# Side-chain recognition between a minibinder and TusC

The target was the sulfurtransferase complex subunit TusC, from Gammaproteobacteria.

Target sequence: MKSLAIVNSSAPFSSINDRESLDMLLANASYDRPVGLFFAGDGLYQILKSTDAQLTGHKDISKSYGLLELYDIEQIYLCQQSMNERGLTAEHFLIDGQMLSQKQWFDTLSQFDQVLNF

Starting minibinder sequence: MRERMEKLIEAGISYYAGRMNESQKEEARKALQKLVDSKPGVKTEEQVEEVRDEMILIVEAIIANN

Co-folded model of the target and the binder:
């Protein structure tokens, strides 16, 4: 079955794309499609432990990210350069993800059959 | 190898997405597709890595021109 990478790069309050991307990810995972979830740029703010995740003008996104474990989604990746530029570490996030260097980002994403950017 | 290079296009866009508006992303996609189209003879992983490095330069140039 063709694999799908979902990339979130937009801040949580800048659009409704974060809800759409997570819904698409979970729907495809429920059909046993191999999925990967990637965070870069301001998309990293979507998964903060802090007030930003709890203060979204939409539904509480932290509950939605709790579903990642339920759906057994293990391919979760974080852009290391984006984290460094923003002063973020793994301790800031609600979820565990693998930090990828620039080379690892390109190599990992290029292995997916389809990539959707949000 | 062509298919693999085409998948690198979205990897490049996503790596820099937070530094580009939608117009720049479209410009970058077109430029990266043009680069891939210009490389019909790529056969090795080393050559694919060279294309990736060229993609990085192209996207950074688009960002810098704004």
């Amino acid at each position: 079955m063709k694999s799908l990478a979902i990339v979130n790069s937009s801040a949580p309050f800048s659009s409704i794309n974060d809800r759409e991307s997570l819904d698409m990810l979970l729907a495809n995972a429920s059909y046993d499609r191999p999925v990967g979830l990637f965070f870069a740029g301001d998309g990293l703010y979507q998964i903060l432990k802090s007030t930003d995740a709890q203060l979204t003008g939409h539904k509480d996104i932290s509950k939605s990210y709790g579903l990642l474990e339920l759906y057994d989604i293990e391919q979760i990746y974080l852009c290391q350069q984006s984290m460094n530029e923003r002063g973020l570490t793994a301790e800031h996030f609600l979820i565990d993800g693998q930090m990828l260097s620039q080379k690892q980002w390109f190599d990992t994403l290029s292995q997916f059959d389809q990539v959707l950017n949000f | 190898m062509r298919e693999r290079m085409e998948k690198l296009i979205e990897a490049g866009i996503s790596y820099y997405a937070g530094r580009m508006n939608e117009s720049q992303k479209e410009e970058a996609r077109k430029a990266l597709q043009k680069l891939v189209d210009s490389k019909p003879g790529v056969k090795t992983e080393e050559q694919v890595e060279e294309v990736r490095d060229e993609m990085i330069l192209i996207v950074e140039a688009i960002i810098a021109n704004n």

All structures and changes in binding described here came from prediction, not measurement.

## The helix 1 face at target Phe106 and Ser110

The first candidate, Leu8Gln, ranked about the same as the starting design. Leucine, on binder helix 1, had rested against target Phe106 and Ser110, whereas the polar glutamine touched only Phe106. The starting design remained the incumbent, the best design so far and the basis for the next candidate.

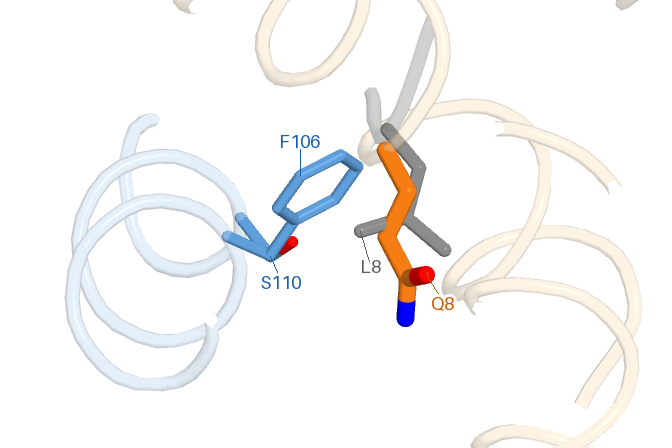
Leu8Gln is shown beside target Phe106 and Ser110, with the old side chain gray, the new one orange and target residues blue. Here and below, any dashes link polar atoms that lie close in one sampled model; some don't hold up in repeat predictions, and the text doesn't count them.

Leu8Met ranked better and became the incumbent. Methionine also kept Phe106 and gave up Ser110. Elsewhere, binder Arg4 gained a salt bridge to target Asp107, and binder Tyr15 lost contact with Phe106. A flexible, nonpolar chain may suit the aromatic ring, although the direct contacts did not distinguish methionine from glutamine.

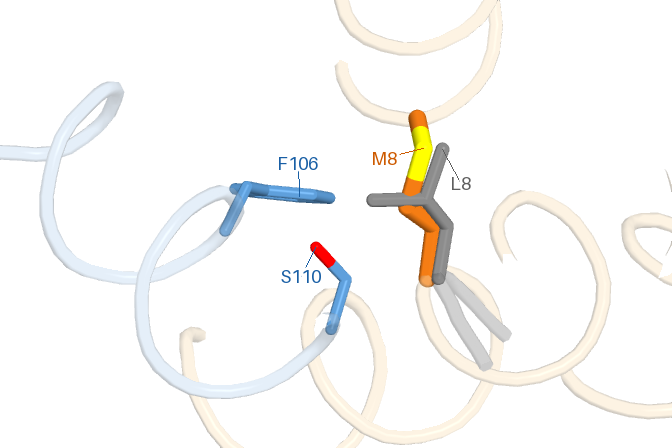
Leu8Met is shown with target Phe106 and Ser110.

## The interface margin and helix 2

Glu49Met, on helix 3, left the ranking essentially unchanged and was not kept. Glutamate had formed a salt bridge with target Lys103, while methionine found no lasting partner. Among other shifts, binder Arg4 moved from target Asp107 to Ser110, and binder Tyr16 gained a hydrogen bond to target Gln102. The Glu49 ion pair appeared dispensable.

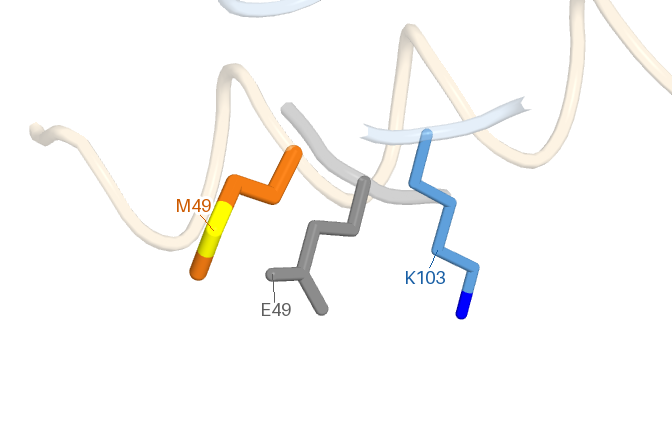
Glu49Met is shown with target Lys103.

Lys34Arg ranked level with the incumbent and was set aside. It preserved the positive charge at a helix 2 position where neither side chain engaged the target.

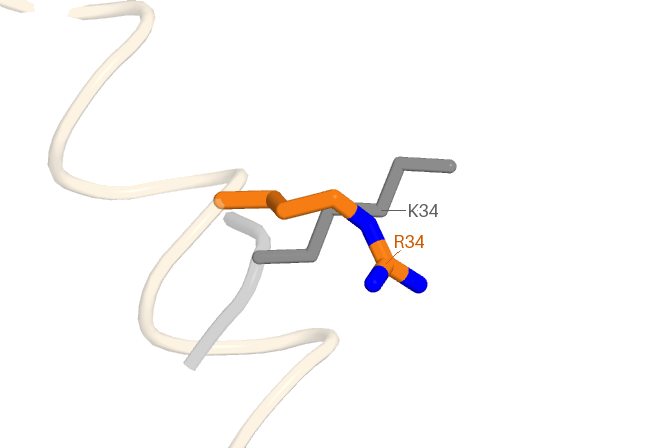
Lys34Arg is shown with no target residue close enough to draw.

## The target strands at Val7 and Asn117

With Ser14Ile, the design ranked far better and became the incumbent. This helix 1 serine had touched target Val7 and hydrogen-bonded to Trp105. Isoleucine gave up that bond but lay against both Val7 and target Asn117, suggesting that nonpolar bulk against the strands was worth more than the hydroxyl group.

Other contacts shifted too. Binder Arg4 exchanged target Asp107 for Ser110 and Gln111, binder Lys7 lost its salt bridge to target Asp113, and binder Met8 left target Phe106.

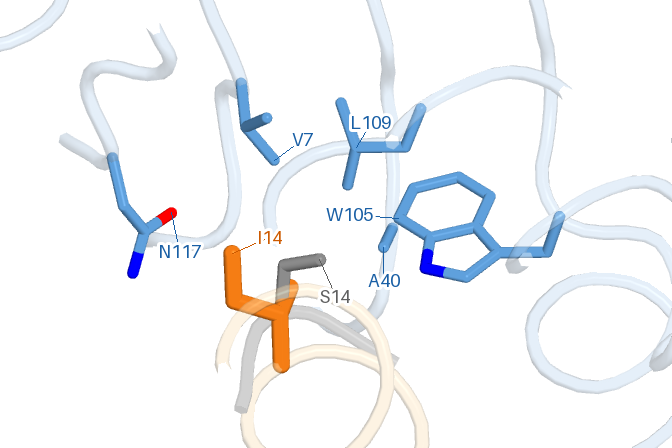
Ser14Ile is shown among target Val7, Ala40, Trp105, Leu109 and Asn117.

## The target helix from Gln102 to Leu109

Lys30Arg + Glu46Lys + Ile56Met ranked far worse and was dropped. Binder positions 30 and 46 had no stable target contact before or after. On helix 3, Ile56 had leaned on target Gln102 and Phe106, and the longer methionine also reached Lys103. Binder Asp53 lost its salt bridge to that lysine, while Arg4 and Lys7 regained theirs to target Asp107 and Asp113. This candidate alone could not assign the loss to one substitution.

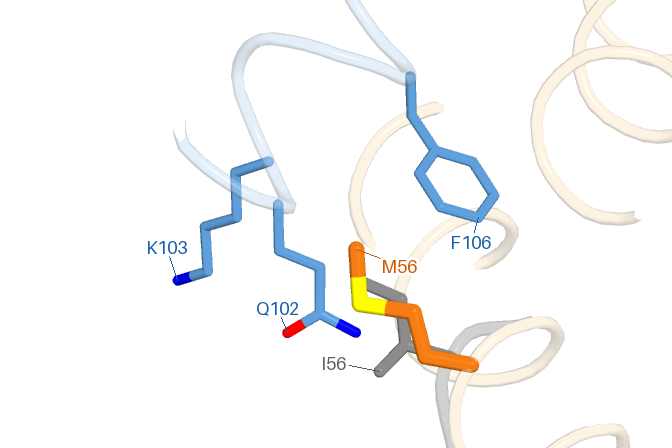
Ile56Met is shown with target Gln102, Lys103 and Phe106.

The combination Ala11Tyr + Tyr16Gln + Asp53Trp ranked far below the incumbent. Binder Ala11 had nestled against target Phe106 and Leu109, with a backbone hydrogen bond to Trp105. Binder Tyr16 had engaged target Gln102 and Phe106, and Asp53 had paired with target Lys103. The candidate could not be placed reliably, so its contacts were unknown. Tyrosine may have overfilled the alanine's space, but its effect was not isolated.

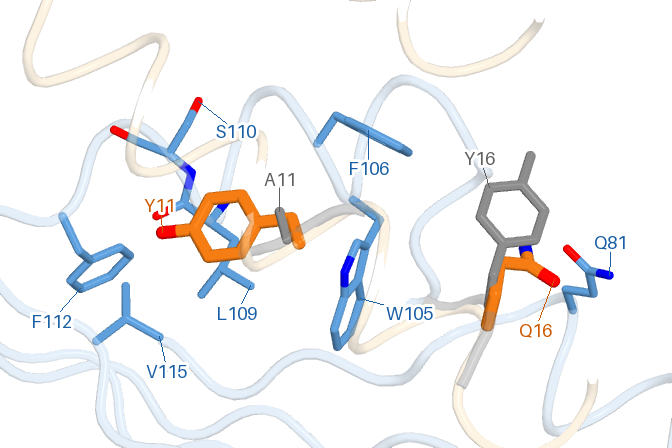
Ala11Tyr and Tyr16Gln are laid onto the earlier design's pose, near target Trp105, Phe106 and Leu109.

On its own, Ile56Met ranked far worse, and isoleucine stayed. Methionine again added target Lys103 to the Gln102 and Phe106 contacts. Binder Asp53 again lost its salt bridge, and binder Arg4 parted from target Gln111. In this background the substitution was enough for a large setback, despite touching more of the target.

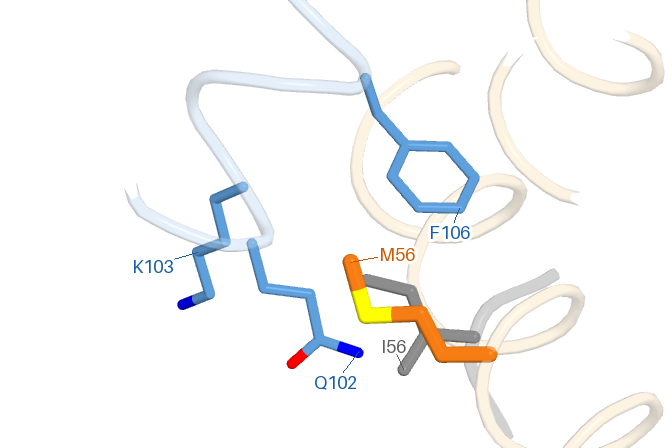
Ile56Met is shown beside target Gln102, Lys103 and Phe106.

Met8Arg + Tyr15Glu + Tyr16Phe ranked far worse and yielded no dependable model of the complex. In the incumbent, Met8 touched target Ser110, while Tyr15 spread across target Cys79, Gln81, Gln102, Trp105 and Phe106. Replacing that ring with a carboxylate was plausibly costly. However, position 8 also acquired a charge and position 16 lost its hydroxyl, so the causes could not be separated.

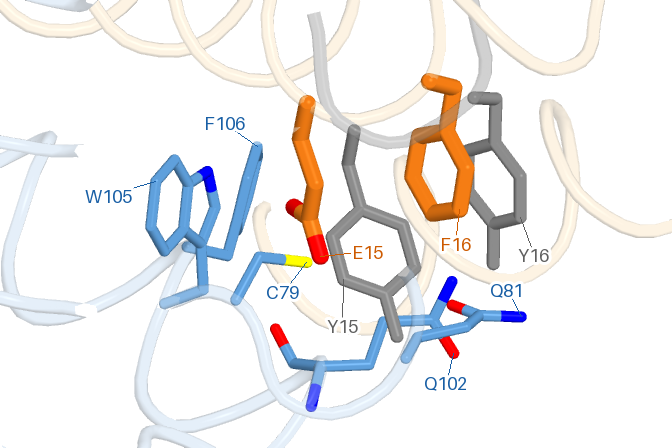
Tyr15Glu and Tyr16Phe are shown with target Cys79, Gln81, Gln102, Trp105 and Phe106.

Glu3Pro + Ile13Met + Ile56Met ranked better, and all three substitutions passed into the incumbent. Positions 3 and 13, on helix 1, made no sustained target contact in either form. Met56 met target Gln102, Lys103 and Phe106 as before, again with loss of the binder Asp53 salt bridge. These contacts did not explain the reversal. One or both helix 1 substitutions may have altered how the binder accommodated methionine.

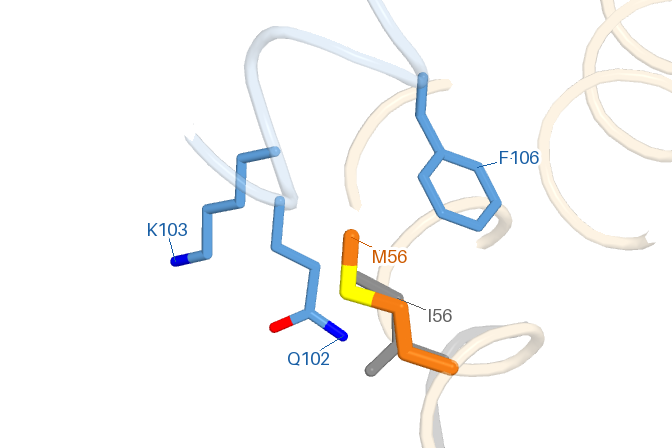
Ile56Met is shown against target Gln102, Lys103 and Phe106.

Against this incumbent, Ile14Met + Asp53Tyr + Glu60Met ranked far worse. Ile14 had contacted target Val7 and Asn117, Asp53 had only grazed target Lys103, and Glu60 had hydrogen-bonded to target Gln102. No trustworthy binding arrangement emerged. Losing the branched shape at 14 or the polar group at 60 could have mattered, as could the added bulk at 53.

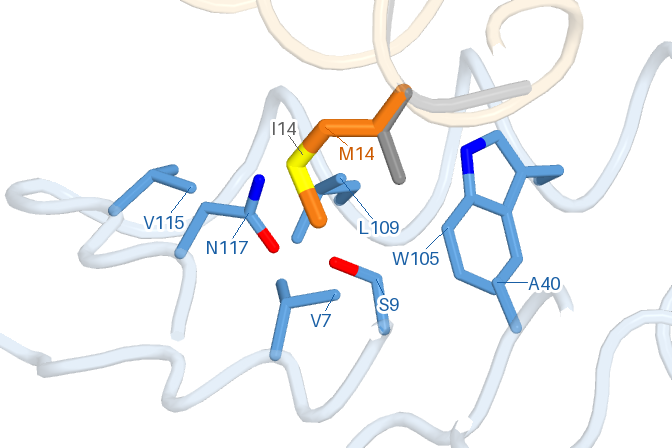
Ile14Met is laid onto the earlier design's pose, near target Val7, Trp105, Leu109 and Asn117.

## Helix 3 opposite target Lys103 and Asp107

Arg52Pro ranked far worse. Despite lying near the like charge of target Lys103, arginine had stretched along Lys103, Phe106 and Asp107 and formed a salt bridge with the aspartate. Proline retained only Phe106 and may also have strained helix 3. Binder Tyr15 lost Phe106 and Met56 lost Lys103, although Asp53 recovered its salt bridge.

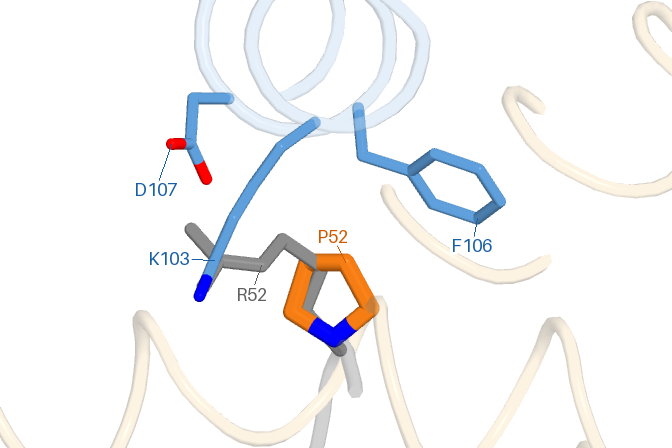
Arg52Pro is shown with target Lys103, Phe106 and Asp107.

Arg52Gln also ranked far worse, leaving arginine in place. Glutamine suits a helix, yet it too retained only target Phe106. Backbone strain was therefore unlikely to explain both results, which pointed to arginine's reach, its pairing with target Asp107, or both.

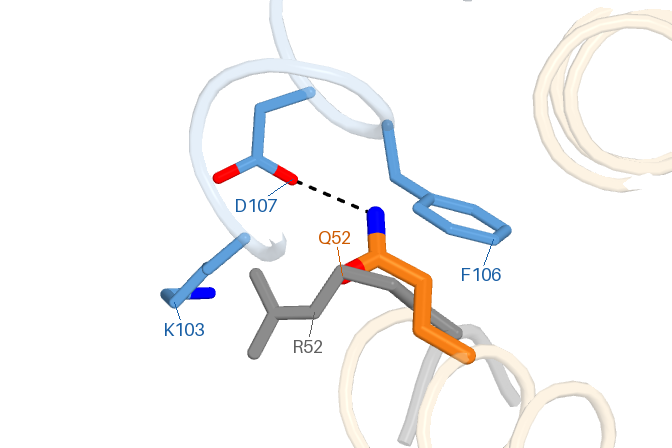
Arg52Gln is shown beside target Lys103, Phe106 and Asp107.

In the current background, Glu49Met ranked about the same and was not adopted. Glutamate by now had no persistent target partner, and methionine merely brushed target Asp107. A new hydrogen bond from binder Arg4 to the Asp107 backbone brought no evident advantage.

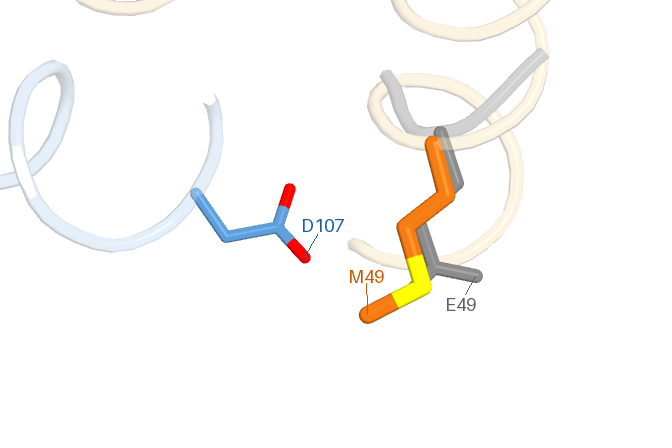
Glu49Met is shown with target Asp107.

## The binder surface beyond the interface

Glu46Lys made no appreciable difference to the ranking and was not retained. Neither residue held a target contact from this helix 3 position, which probably explained why the charge reversal was tolerated.

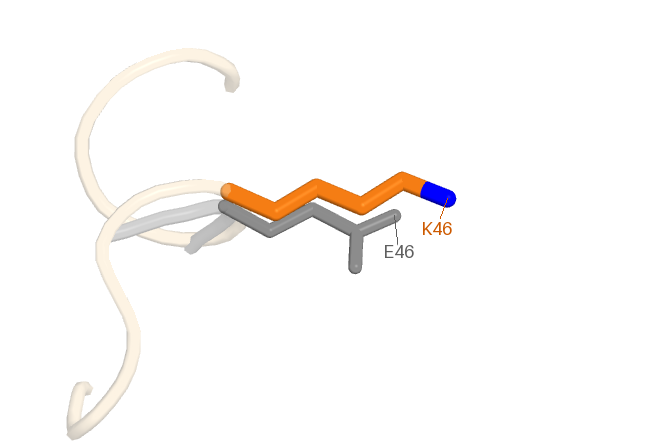
Glu46Lys is shown with no target residue in drawing range.

Lys30Arg ranked alongside the incumbent without replacing it. Neither side chain engaged TusC from helix 2. The neutral results at 30 and 46 fitted the view that Ile56Met had driven their earlier joint loss, though the background had since changed.

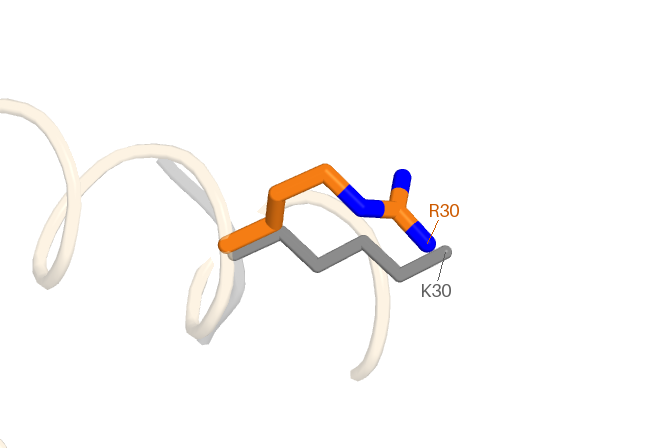
Lys30Arg is shown without any nearby target residue.

When Lys34Arg recurred, the ranking again held steady and lysine stayed. The position still lay outside the interface.

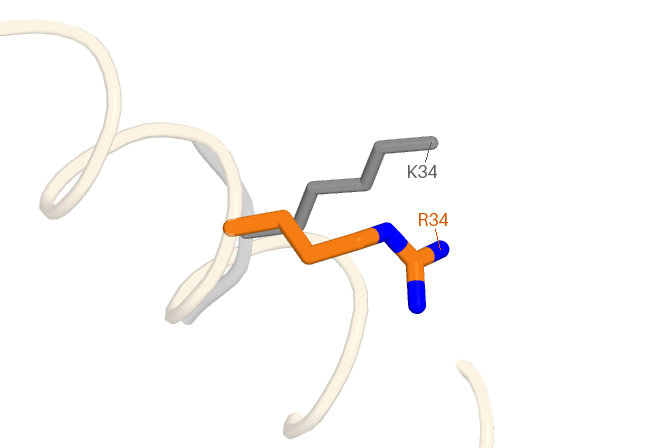
Lys34Arg is shown with no target residue near enough to include.

## The central contacts and an outlying loop

Ile14Val + Tyr15Thr + Arg52Lys ranked far worse and was discarded. Valine kept target Val7 and Asn117 and added Leu109 and Val115. Threonine stayed against target Gln102, Trp105 and Phe106, gaining a backbone hydrogen bond to Gln102, but lost Cys79 and Gln81.

Lysine preserved the target Phe106 contact and Asp107 salt bridge and bonded to Ser110, which binder Arg4 and Lys7 released, but it no longer lay along Lys103 or Asp107. The smaller side chains may have filled the interface less well, although none could be blamed individually.

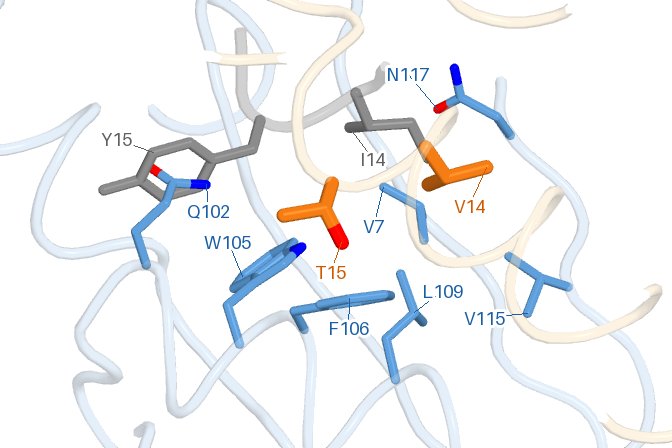
Tyr15Thr and Ile14Val are shown with target Val7, Gln102, Trp105, Phe106, Leu109, Val115 and Asn117.

Lys43Arg ranked about the same, and the incumbent stood. Neither residue at this binder loop position formed a lasting contact with TusC.

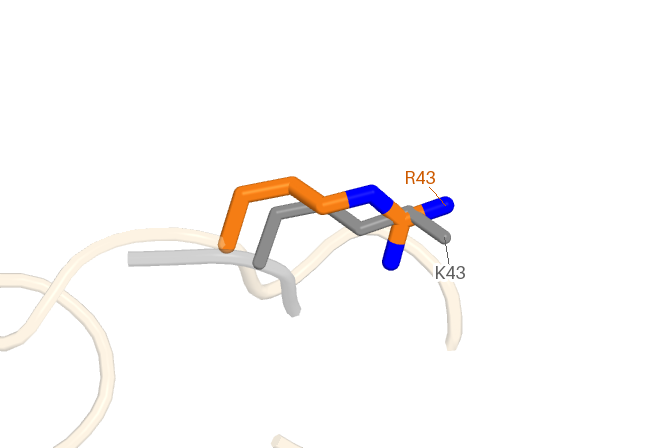
Lys43Arg is shown with no target residue close by.

## What the TusC surface asked of a binder

The best design carried Glu3Pro + Leu8Met + Ile13Met + Ser14Ile + Ile56Met. It ranked far better than the start, and its interface was predicted with confidence.

Final sequence: MRPRMEKMIEAGMIYYAGRMNESQKEEARKALQKLVDSKPGVKTEEQVEEVRDEMMLIVEAIIANN

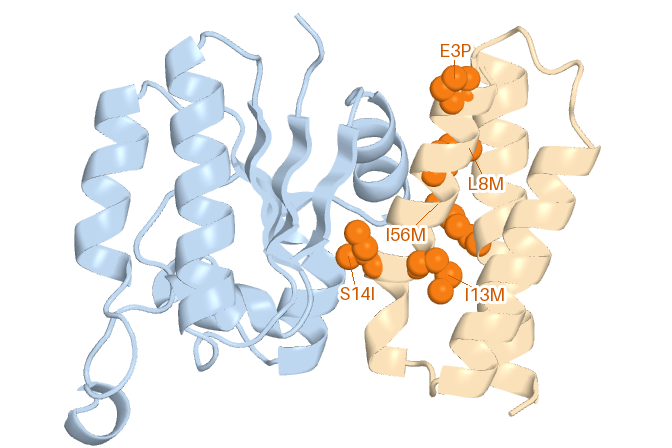
The final complex is shown with the target pale blue, the binder pale orange and side chains that differ from the start as orange spheres.

The predictions most clearly favored a branched, nonpolar isoleucine at binder position 14, against target Val7 and Asn117, and a long, positive arginine at 52, across target Phe106 and paired with Asp107. They also preferred methionine at 8. Methionine at 56 was favored only in company with Pro3 and Met13.

The modelled interface further rested on a small Ala11 against the target helix, an aromatic Tyr15 reaching target Cys79 and Trp105, and hydrogen bonds from Tyr16 and Glu60 to target Gln102. Evidence for these preferences was weaker, because those positions changed only in combinations. Binder Arg4, Lys7 and Met55 also contacted the target but were never varied.

The predictions disfavored proline or glutamine at 52, methionine at 56 on its own, and the combinations that enlarged Ala11 or replaced Ile14 or Tyr15. They were indifferent to the single substitutions tried at 30, 34, 43, 46 and 49.